# Mutating an antibody Fv against the BTB domain of human KCTD3

Target, the BTB domain of BTB/POZ domain-containing protein KCTD3: EIVQLNVGGTRFSTSRQTLMWIPDSFFSSLLSGRISTLRDETGAIFIDRDPAAFAPILNFLRTKELDLRG

Starting Fv, numbered sequentially along each chain: VH: EVKLVESGGGLVQPGGSLRLACATSGFTFDDYQMSWVRQPPGKALEWLGFIRTKAKGETTEYSASVKGRFTISRDNSQSSLYLQMNTLRAEDSATYYCARGDEFSGRSPAYWGQGTLVTVSA VL: DIVMTQSPSSLAVSAGEKVTMNCKSSQSLSVKGRPISLLAWYQQKPGQSPKLLIYWDAIRQSGVPDRFTGSGSGTDFALTISSVQAEDLAVYYCKQELSAHTFGGGTKLEIK

Modelled complex:
């Protein structure tokens, strides 16, 4: 269930469940397997985006996951 | 540079039909959810509907106010979005915007065209 | 249909002041089983097309100044501008994006 992401050359790891929370989002579409995805040499999903724009979104989702556990 | 340009607005009589187009460039059209939103002069924005990405089967959803009268379609080979409006009424008079979904949220319109004016008048 | 109610319908403040405008939905906007609300805020300056400010109640769109903050949950949401600037003159719309989509009626912000 751990997904490896490469956002503009910066690596992130997160759970598939966290990314699938929002229907019709970029993340749910990417992980549904219906979009052809690029992968880097390690097999991480490549996202051609600014990692500084992406990191806050991932942190937001991970914070919400932690709130559920706590 | 993401660009959206609406066209096809004009004057039409009640009961008539009109087809709006939205020509897009600067992004991979197939990958984005597309929306139509209208705004009567001096009034609030009103969402009309959207059409999902190719990967999601290009399914549509509509507001109750236009369901059954308006049809959203996309031509991915032409990077174009369309709104077919039938059985037009005076209350359909508005500026009509097309919009592309946000890159991450998907369903939040982030890039908007300039709008095209539709006037329904006898 | 989910009804969105915004308040106040208009307000006027001096530059530098903090403002809060509210948005209430007729039903919860939370994604089932998740603490995330599908609520967005849009800004429309006079004569311009709308601009996305905030989505998922809390995420600022790229390029949006950090003086804009979304908050709330469930059915009650707020947009706060911590120090209003002259260029913030606009109508602000909330929009639920959970089921179909519905805009609120808007809050007009004027700068004295």
């Amino acid at each position: 269930e751990i997904v490896q992401l490469n956002v503009g050359g910066t690596r992130f790891s997160t759970s598939r469940q966290t990314l699938m929370w929002i229907p019709d989002s970029f993340f749910s579409s990417l992980l549904s397997g219906r979009i052809s995805t690029l992968r880097d040499e390690t097999g991480a999903i490549f996202i051609d985006r600014d990692p500084a724009a992406f990191a806050p979104i991932l942190n937001f989702l991970r914070t919400k996951e932690l709130d559920l556990r706590g | 540079e993401v660009k959206l340009v609406e066209s096809g607005g004009g004057l039409v009589q009640p009961g008539g039909s009109l087809r709006l187009a939205c020509a897009t460039s600067g992004f991979t059209f197939d990958d984005y959810q597309m929306s139509w939103v209208r705004q009567p002069p001096g009034k609030a924005l009103e969402w009309l509907g959207f059409i999902r990405t190719k990967a999601k089967g290009e399914t549509t959803e509509y507001s109750a106010s236009v369901k059954g009268r308006f049809t959203i379609s996309r031509d991915n080979s032409q990077s174009s979005l369309y709104l077919q409006m039938n059985t037009l009424r005076a209350e359909d008079s508005a500026t009509y915007y097309c919009a592309r979904g946000d890159e991450f949220s998907g369903r939040s319109p982030a890039y908007w065209g300039q709008g095209t004016l539709v006037t329904v008048s006898a | 249909d989910i009804v969105m109610t915004q308040s106040p319908s208009s307000l006027a403040v001096s530059a530098g002041e903090k403002v809060t405008m509210n948005c209430k939905s007729s039903q919860s906007l939370s994604v089932k089983g998740r603490p995330i609300s599908l609520l967005a805020w849009y800004q429309q300056k006079p004569g311009q097309s709308p601009k996305l400010l905030i989505y998922w109640d809390a995420i600022r769109q790229s390029g949006v100044p950090d003086r804009f903050t979304g908050s709330g949950s469930g059915t009650d949401f707020a947009l706060t501008i911590s120090s209003v600037q002259a260029e913030d003159l606009a109508v602000y719309y909330c929009k639920q994006e959970l089921s179909a989509h519905t805009f609120g009626g808007g809050t007009k912000l004027e700068i004295k």

All structures and effects here were computed by comparing predicted interfaces, and none was measured.

## Trial 1: light-chain I36A

In silico, the I36A variant's affinity declined relative to the starting design, which remained the baseline. Light-chain I36 in CDR-L1 had packed against target W21, I22, F60 and K64. The variant could not be placed reliably, but alanine probably filled this largely hydrophobic patch less well with this version of the loop.

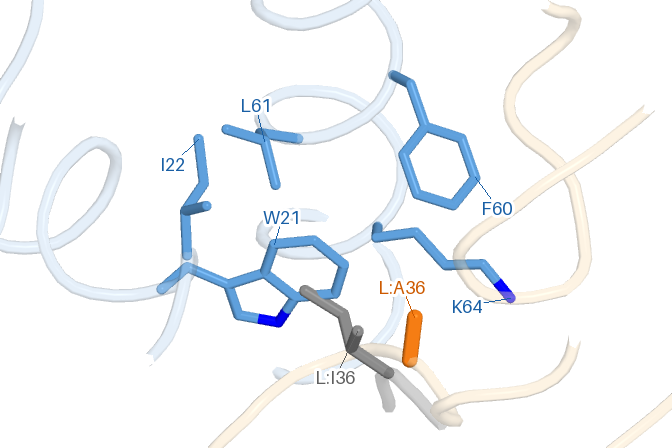
Light-chain I36A near target W21, I22, F60 and K64, with the old side chain gray, the new one orange and target residues blue. Each close-up shows one of several predicted models, with close polar atoms joined by dashes; the text counts only contacts that most of the models share.

## Trial 2: heavy-chain Y32A and F104L, light-chain I59T

This variant was predicted to bind worse than the baseline. Heavy-chain Y32 had hydrogen-bonded to target R49, and light-chain I59 had rested on target F60. Heavy-chain F104 in CDR-H3 had packed against target F26, F27, F54 and I57, with a backbone hydrogen bond to F26. Each replacement reduced nonpolar surface, a plausible cost, but no dependable pose emerged and the blame could not be divided.

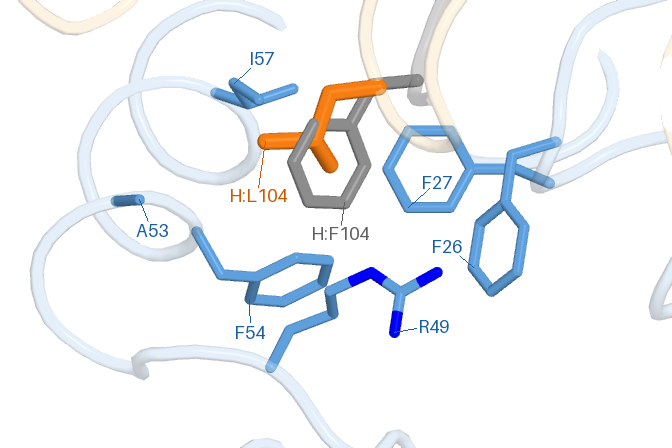
Heavy-chain F104L overlaid on the earlier pose, among target F26, F27, F54 and I57.

## Trial 3: heavy-chain Y32W

Predicted binding went down with Y32W. Tryptophan kept an aromatic ring at this CDR-H1 position but was bulkier and lacked the tyrosine hydroxyl near target R49. The binding mode became uncertain, so poor accommodation of the larger ring was only an inference.

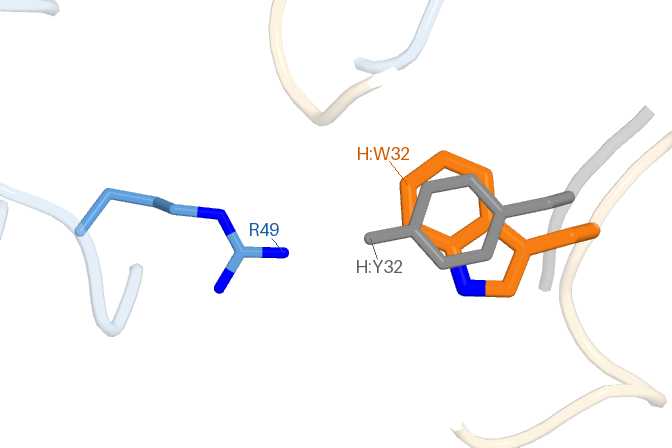
Heavy-chain Y32W overlaid on the earlier pose, beside target R49.

## Trial 4: heavy-chain D102G

Computed affinity improved with D102G, which became the baseline. Neither aspartate nor glycine at this CDR-H3 position touched the target consistently, so contacts did not explain the gain. Glycine may have let the loop present the neighbouring heavy-chain E103 and F104 more comfortably.

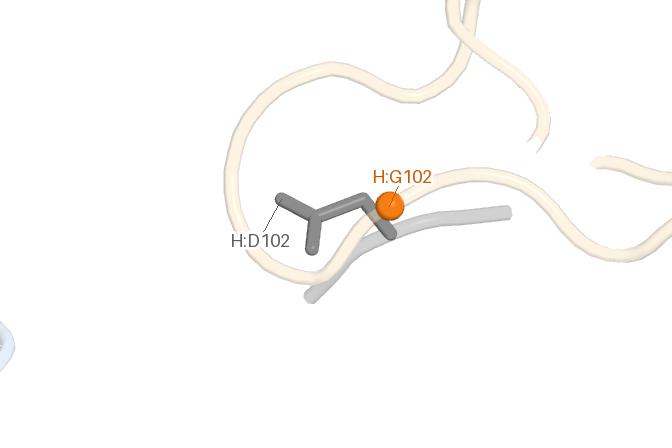
Heavy-chain D102G, with no target residue close enough to draw.

## Trial 5: heavy-chain R52Y and R107L, light-chain Y55L

The modelled interface bound about as well as before, and the baseline stayed. Heavy-chain R52 in CDR-H2 and R107 in CDR-H3 had formed salt bridges with target D24, and neither replacement kept a steady contact. Light-chain framework position 55 only grazed target I57 either way.

Heavy-chain Q33 and K56 also lost their packing, and F104 its backbone bond to target F26. Meanwhile heavy-chain D31 and E103 gained backbone hydrogen bonds to target R49, and E103 reached target A53. This shift may have offset the losses.

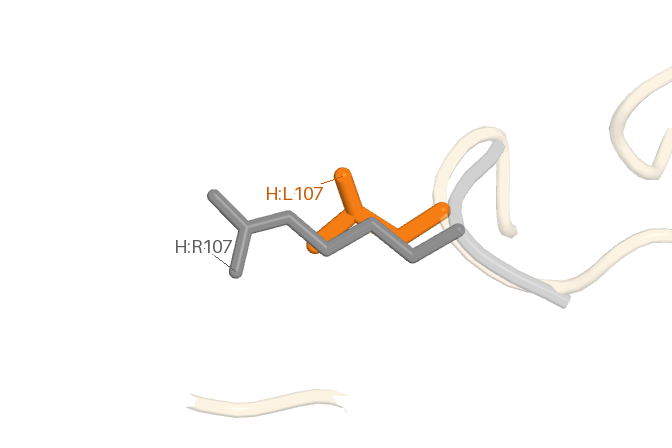
Heavy-chain R107L, with the old binder overlaid on the new pose and no target residue close enough to draw.

## Trial 6: heavy-chain F104I and R107G, light-chain Y55N

Predicted binding fell sharply, and no credible pose was found. Isoleucine replaced the heavy-chain F104 ring that had sat among target F26, F27, F54 and I57. Glycine removed the heavy-chain R107 side chain that had engaged target P23 and D24, while light-chain Y55 had little contact to lose. Since trial 5 had tolerated changes at the latter positions, losing the ring was the likeliest cause, though it was not isolated.

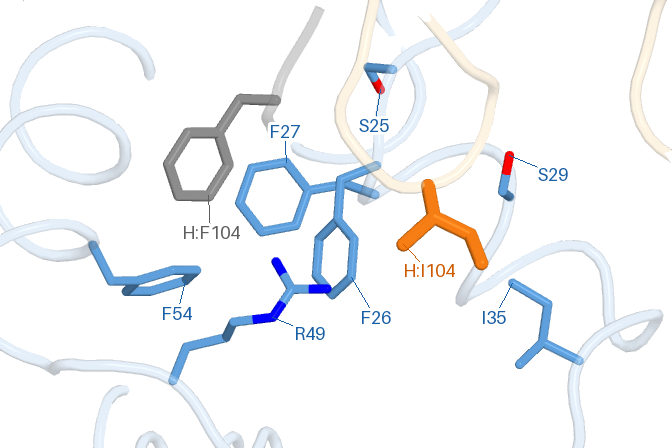
Heavy-chain F104I overlaid on the earlier pose, near target F26, F27 and F54.

## Trial 7: light-chain R34W

In silico, R34W had far lower affinity than the baseline. Light-chain R34 in CDR-L1 had lain against target W21 and L68, and the variant had no well-defined placement. A flexible arginine can drape over such a surface, whereas a broad, rigid indole may have crowded it or distorted the loop.

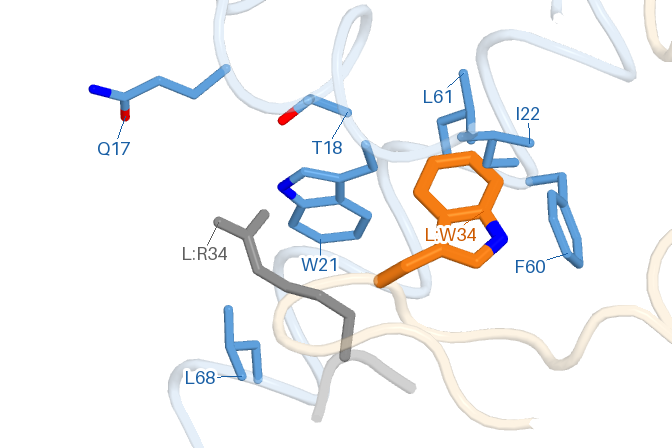
Light-chain R34W overlaid on the earlier pose, near target Q17, W21 and L68.

## Trial 8: heavy-chain G106V, light-chain P35Y and L38Q

This combination was predicted to bind much worse. Heavy-chain G106 had made a backbone hydrogen bond to target D24. Light-chain P35 had packed on target K64 and L68, with a backbone hydrogen bond to K64, and light-chain L38 had covered target P23. Beta-branched valine could have strained CDR-H3, tyrosine added bulk, and glutamine made a nonpolar contact polar. Without a trustworthy pose, these possibilities could not be separated.

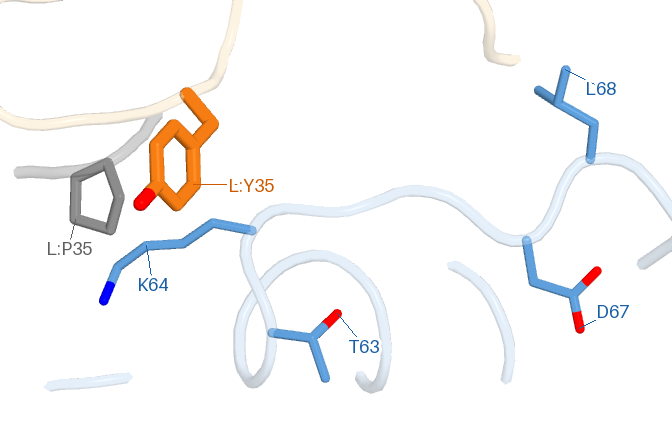
Light-chain P35Y near target T63, K64, D67 and L68.

## Trial 9: light-chain I59M

I59M left predicted binding essentially unchanged and was not kept. Methionine at this CDR-L2 position packed on target I57 and F60 just as isoleucine had, suggesting that either hydrophobic shape suited this helical surface. Light-chain D57 gained a salt bridge with target K64, to no evident benefit.

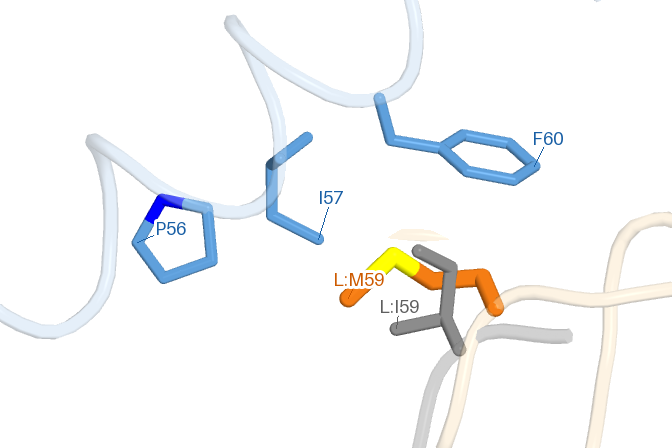
Light-chain I59M beside target P56, I57 and F60.

## Trial 10: light-chain R34S, P35Q and I36V

Computed affinity was on par with the baseline, which was retained. Light-chain S34 and Q35 kept contact with target W21 and K64 respectively, but both lost L68, and the backbone bond to K64 disappeared. Light-chain V36 held target I22, F60 and K64 while giving up W21. CDR-L1 apparently tolerated lighter packing as long as it still covered this patch.

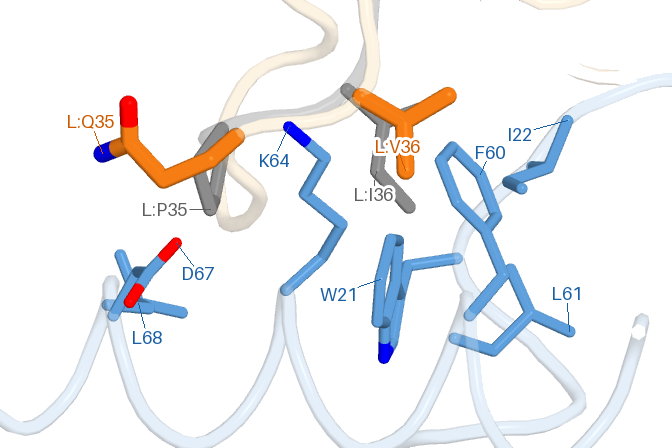
Light-chain I36V and P35Q near target W21, I22, F60, K64 and L68.

## Trial 11: heavy-chain K56M

The K56M interface was predicted to bind better and became the baseline. Heavy-chain K56 in CDR-H2 had formed a salt bridge with target D24 in the starting design, but by now only packed on target S29. Methionine kept that contact and added target S32. It probably offered similar reach without the cost of shielding an unpaired charge from water.

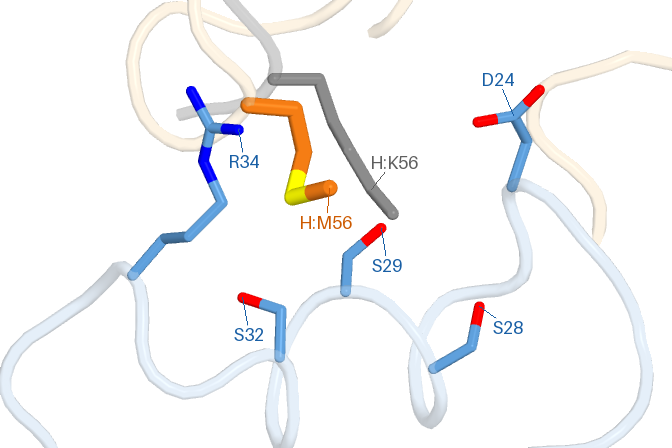
Heavy-chain K56M near target D24, S28, S29 and S32.

## Trial 12: light-chain R34K, P35K and I36A

Predicted binding rose, and all three mutations were carried forward. Light-chain K34 stayed on target W21 and traded Q17 and L68 for E65, whose negative charge could suit lysine, although no salt bridge appeared. Light-chain K35 lost target L68 but packed on K64 and hydrogen-bonded to it backbone to backbone. Light-chain A36 kept target W21, F60 and K64, losing I22.

I36A alone had been unfavorable in trial 1, so its effect apparently depended on context. Replacing proline frees a backbone NH and may have let the loop settle differently, but no single mutation could be credited.

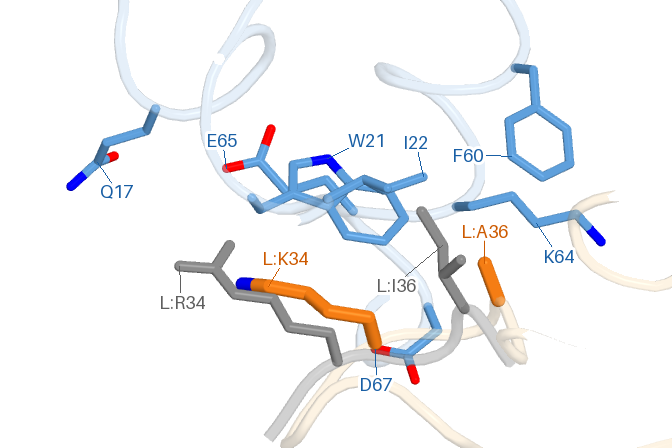
Light-chain I36A and R34K near target W21, F60, K64 and E65.

## Trial 13: heavy-chain R107K, light-chain K34L and W56L

In silico, affinity dropped far below the baseline, and the pose was unresolved. Heavy-chain R107K kept the charge facing target D24 but shortened its reach, and light-chain K34L removed the charge near target E65. Light-chain W56 in CDR-L2 had spanned target I22, S25, I57 and F60, an area leucine would struggle to cover. That loss was a reasonable suspect, though never tested alone.

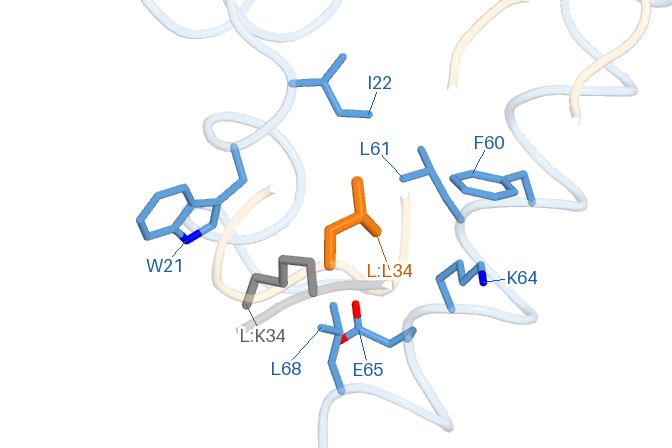
Light-chain K34L near target W21, K64, E65 and L68.

## Trial 14: heavy-chain Q33I and R52H, light-chain K34S

The modelled interface bound much worse. Heavy-chain I33 packed on target D24 as glutamine had, while heavy-chain H52 replaced the salt bridge to D24 with a hydrogen bond. Light-chain S34 left target W21 and E65 and merely brushed K64 and L68. Light-chain K35 also lost its packing on target K64, and A36 its packing on W21.

Earlier variants had tolerated both serine at light-chain 34 and the loss of heavy-chain R52. Weakening both regions together, with this version of CDR-L1, may have been too much.

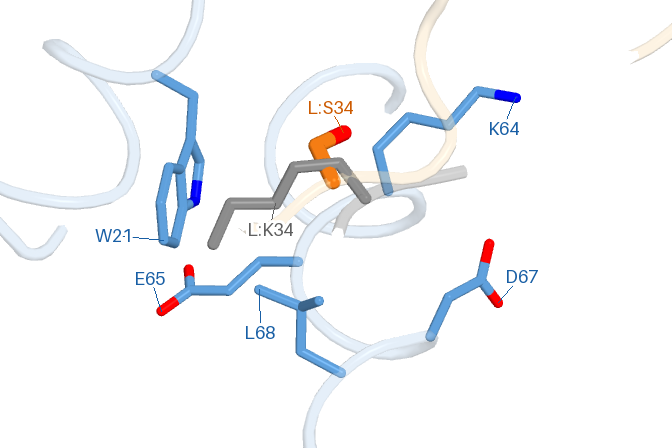
Light-chain K34S near target W21, K64, E65 and L68.

## Trial 15: light-chain A58D

Predicted binding did not move appreciably, so A58D was left out. Alanine at this CDR-L2 position had no steady contact, while aspartate formed a salt bridge with target K64. As in trial 9, pairing with that lysine brought no clear gain, perhaps because the attraction only repaid the cost of desolvating the charges.

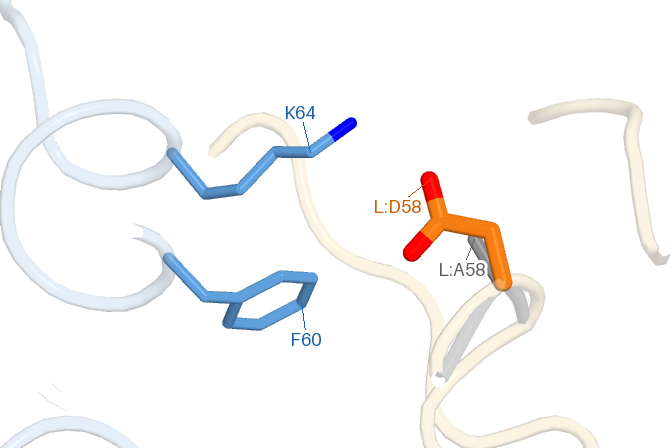
Light-chain A58D near target F60 and K64.

## Trial 16: heavy-chain Y32F

The Y32F variant's computed affinity matched the baseline, which was unchanged. Heavy-chain Y32 by now only skimmed target R49, and phenylalanine made no persistent contact, while heavy-chain M56 regained a touch on target S32. The hydroxyl seemed dispensable here, consistent with ring size having been the problem in trial 3.

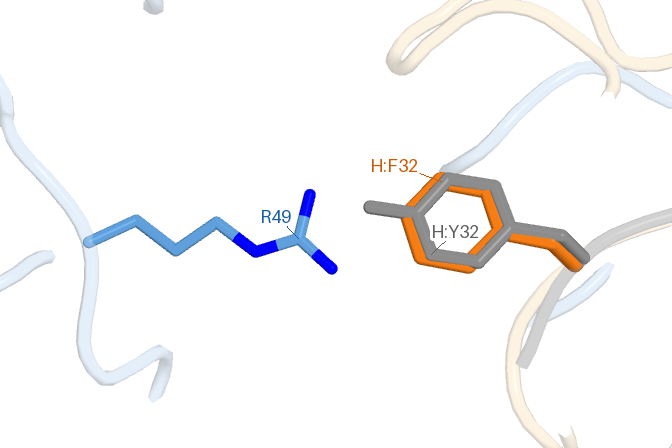
Heavy-chain Y32F beside target R49.

## Trial 17: heavy-chain G106L

G106L was predicted to bind better and was kept. Leucine preserved the CDR-H3 backbone hydrogen bond to target D24 and added packing on D24, S25 and F26, apparently filling space that glycine had left empty. Heavy-chain T53 also gained a hydrogen bond to target S29, and light-chain K35 reached target L68. Valine here had been part of an unfavorable set in trial 8, but either its branching or the accompanying mutations could have been responsible.

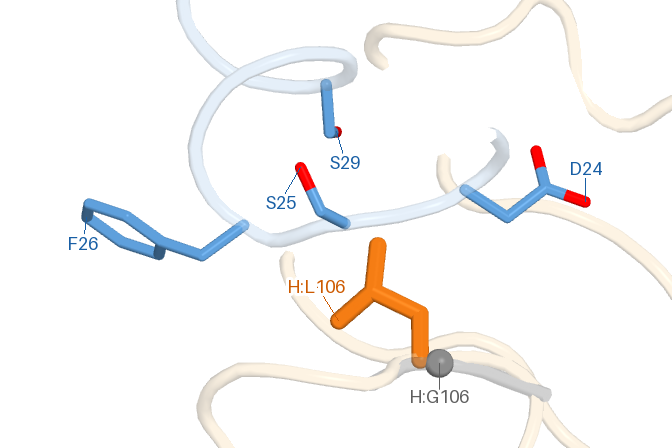
Heavy-chain G106L against target D24, S25, F26 and S29.

## The resulting design

The best design overall carried heavy-chain K56M, D102G and G106L with light-chain R34K, P35K and I36A. It had a confidently modelled interface and was predicted to bind far better than the start.

Final sequence: VH: EVKLVESGGGLVQPGGSLRLACATSGFTFDDYQMSWVRQPPGKALEWLGFIRTKAMGETTEYSASVKGRFTISRDNSQSSLYLQMNTLRAEDSATYYCARGGEFSLRSPAYWGQGTLVTVSA VL: DIVMTQSPSSLAVSAGEKVTMNCKSSQSLSVKGKKASLLAWYQQKPGQSPKLLIYWDAIRQSGVPDRFTGSGSGTDFALTISSVQAEDLAVYYCKQELSAHTFGGGTKLEIK

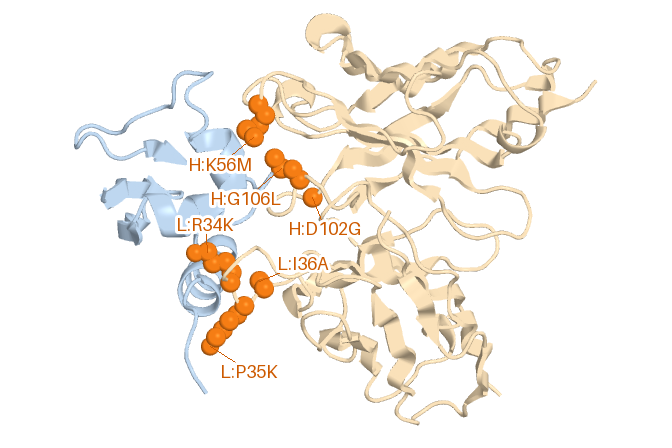
The whole final complex, with the target pale blue, the binder pale orange and side chains that differ from the start as orange spheres.

## What this target wants from a binder

The predictions favored hydrophobic coverage of two patches. Heavy-chain F104 sat against target F54 and I57, with L106 alongside on D24 to F26, both secured by backbone hydrogen bonds. Light-chain W56, I59 and CDR-L1 covered the patch around target W21, I22 and F60, with light-chain L38 on P23. Keeping the aromatics at heavy-chain 104 and light-chain 56 looked safest, although both were replaced only in combinations.

Around these patches, the models favored glycine at heavy-chain 102, methionine at heavy-chain 56, and lysine, lysine and alanine as a set at light-chain 34 to 36. Heavy-chain R52 and R107 paired with target D24, and heavy-chain E103 with target R49, though the D24 salt bridges could be traded away in one variant.

The predictions argued against tryptophan at heavy-chain 32 or light-chain 34, and against shrinking light-chain I36 in the original loop. Extra salt bridges to target K64 offered no computed advantage.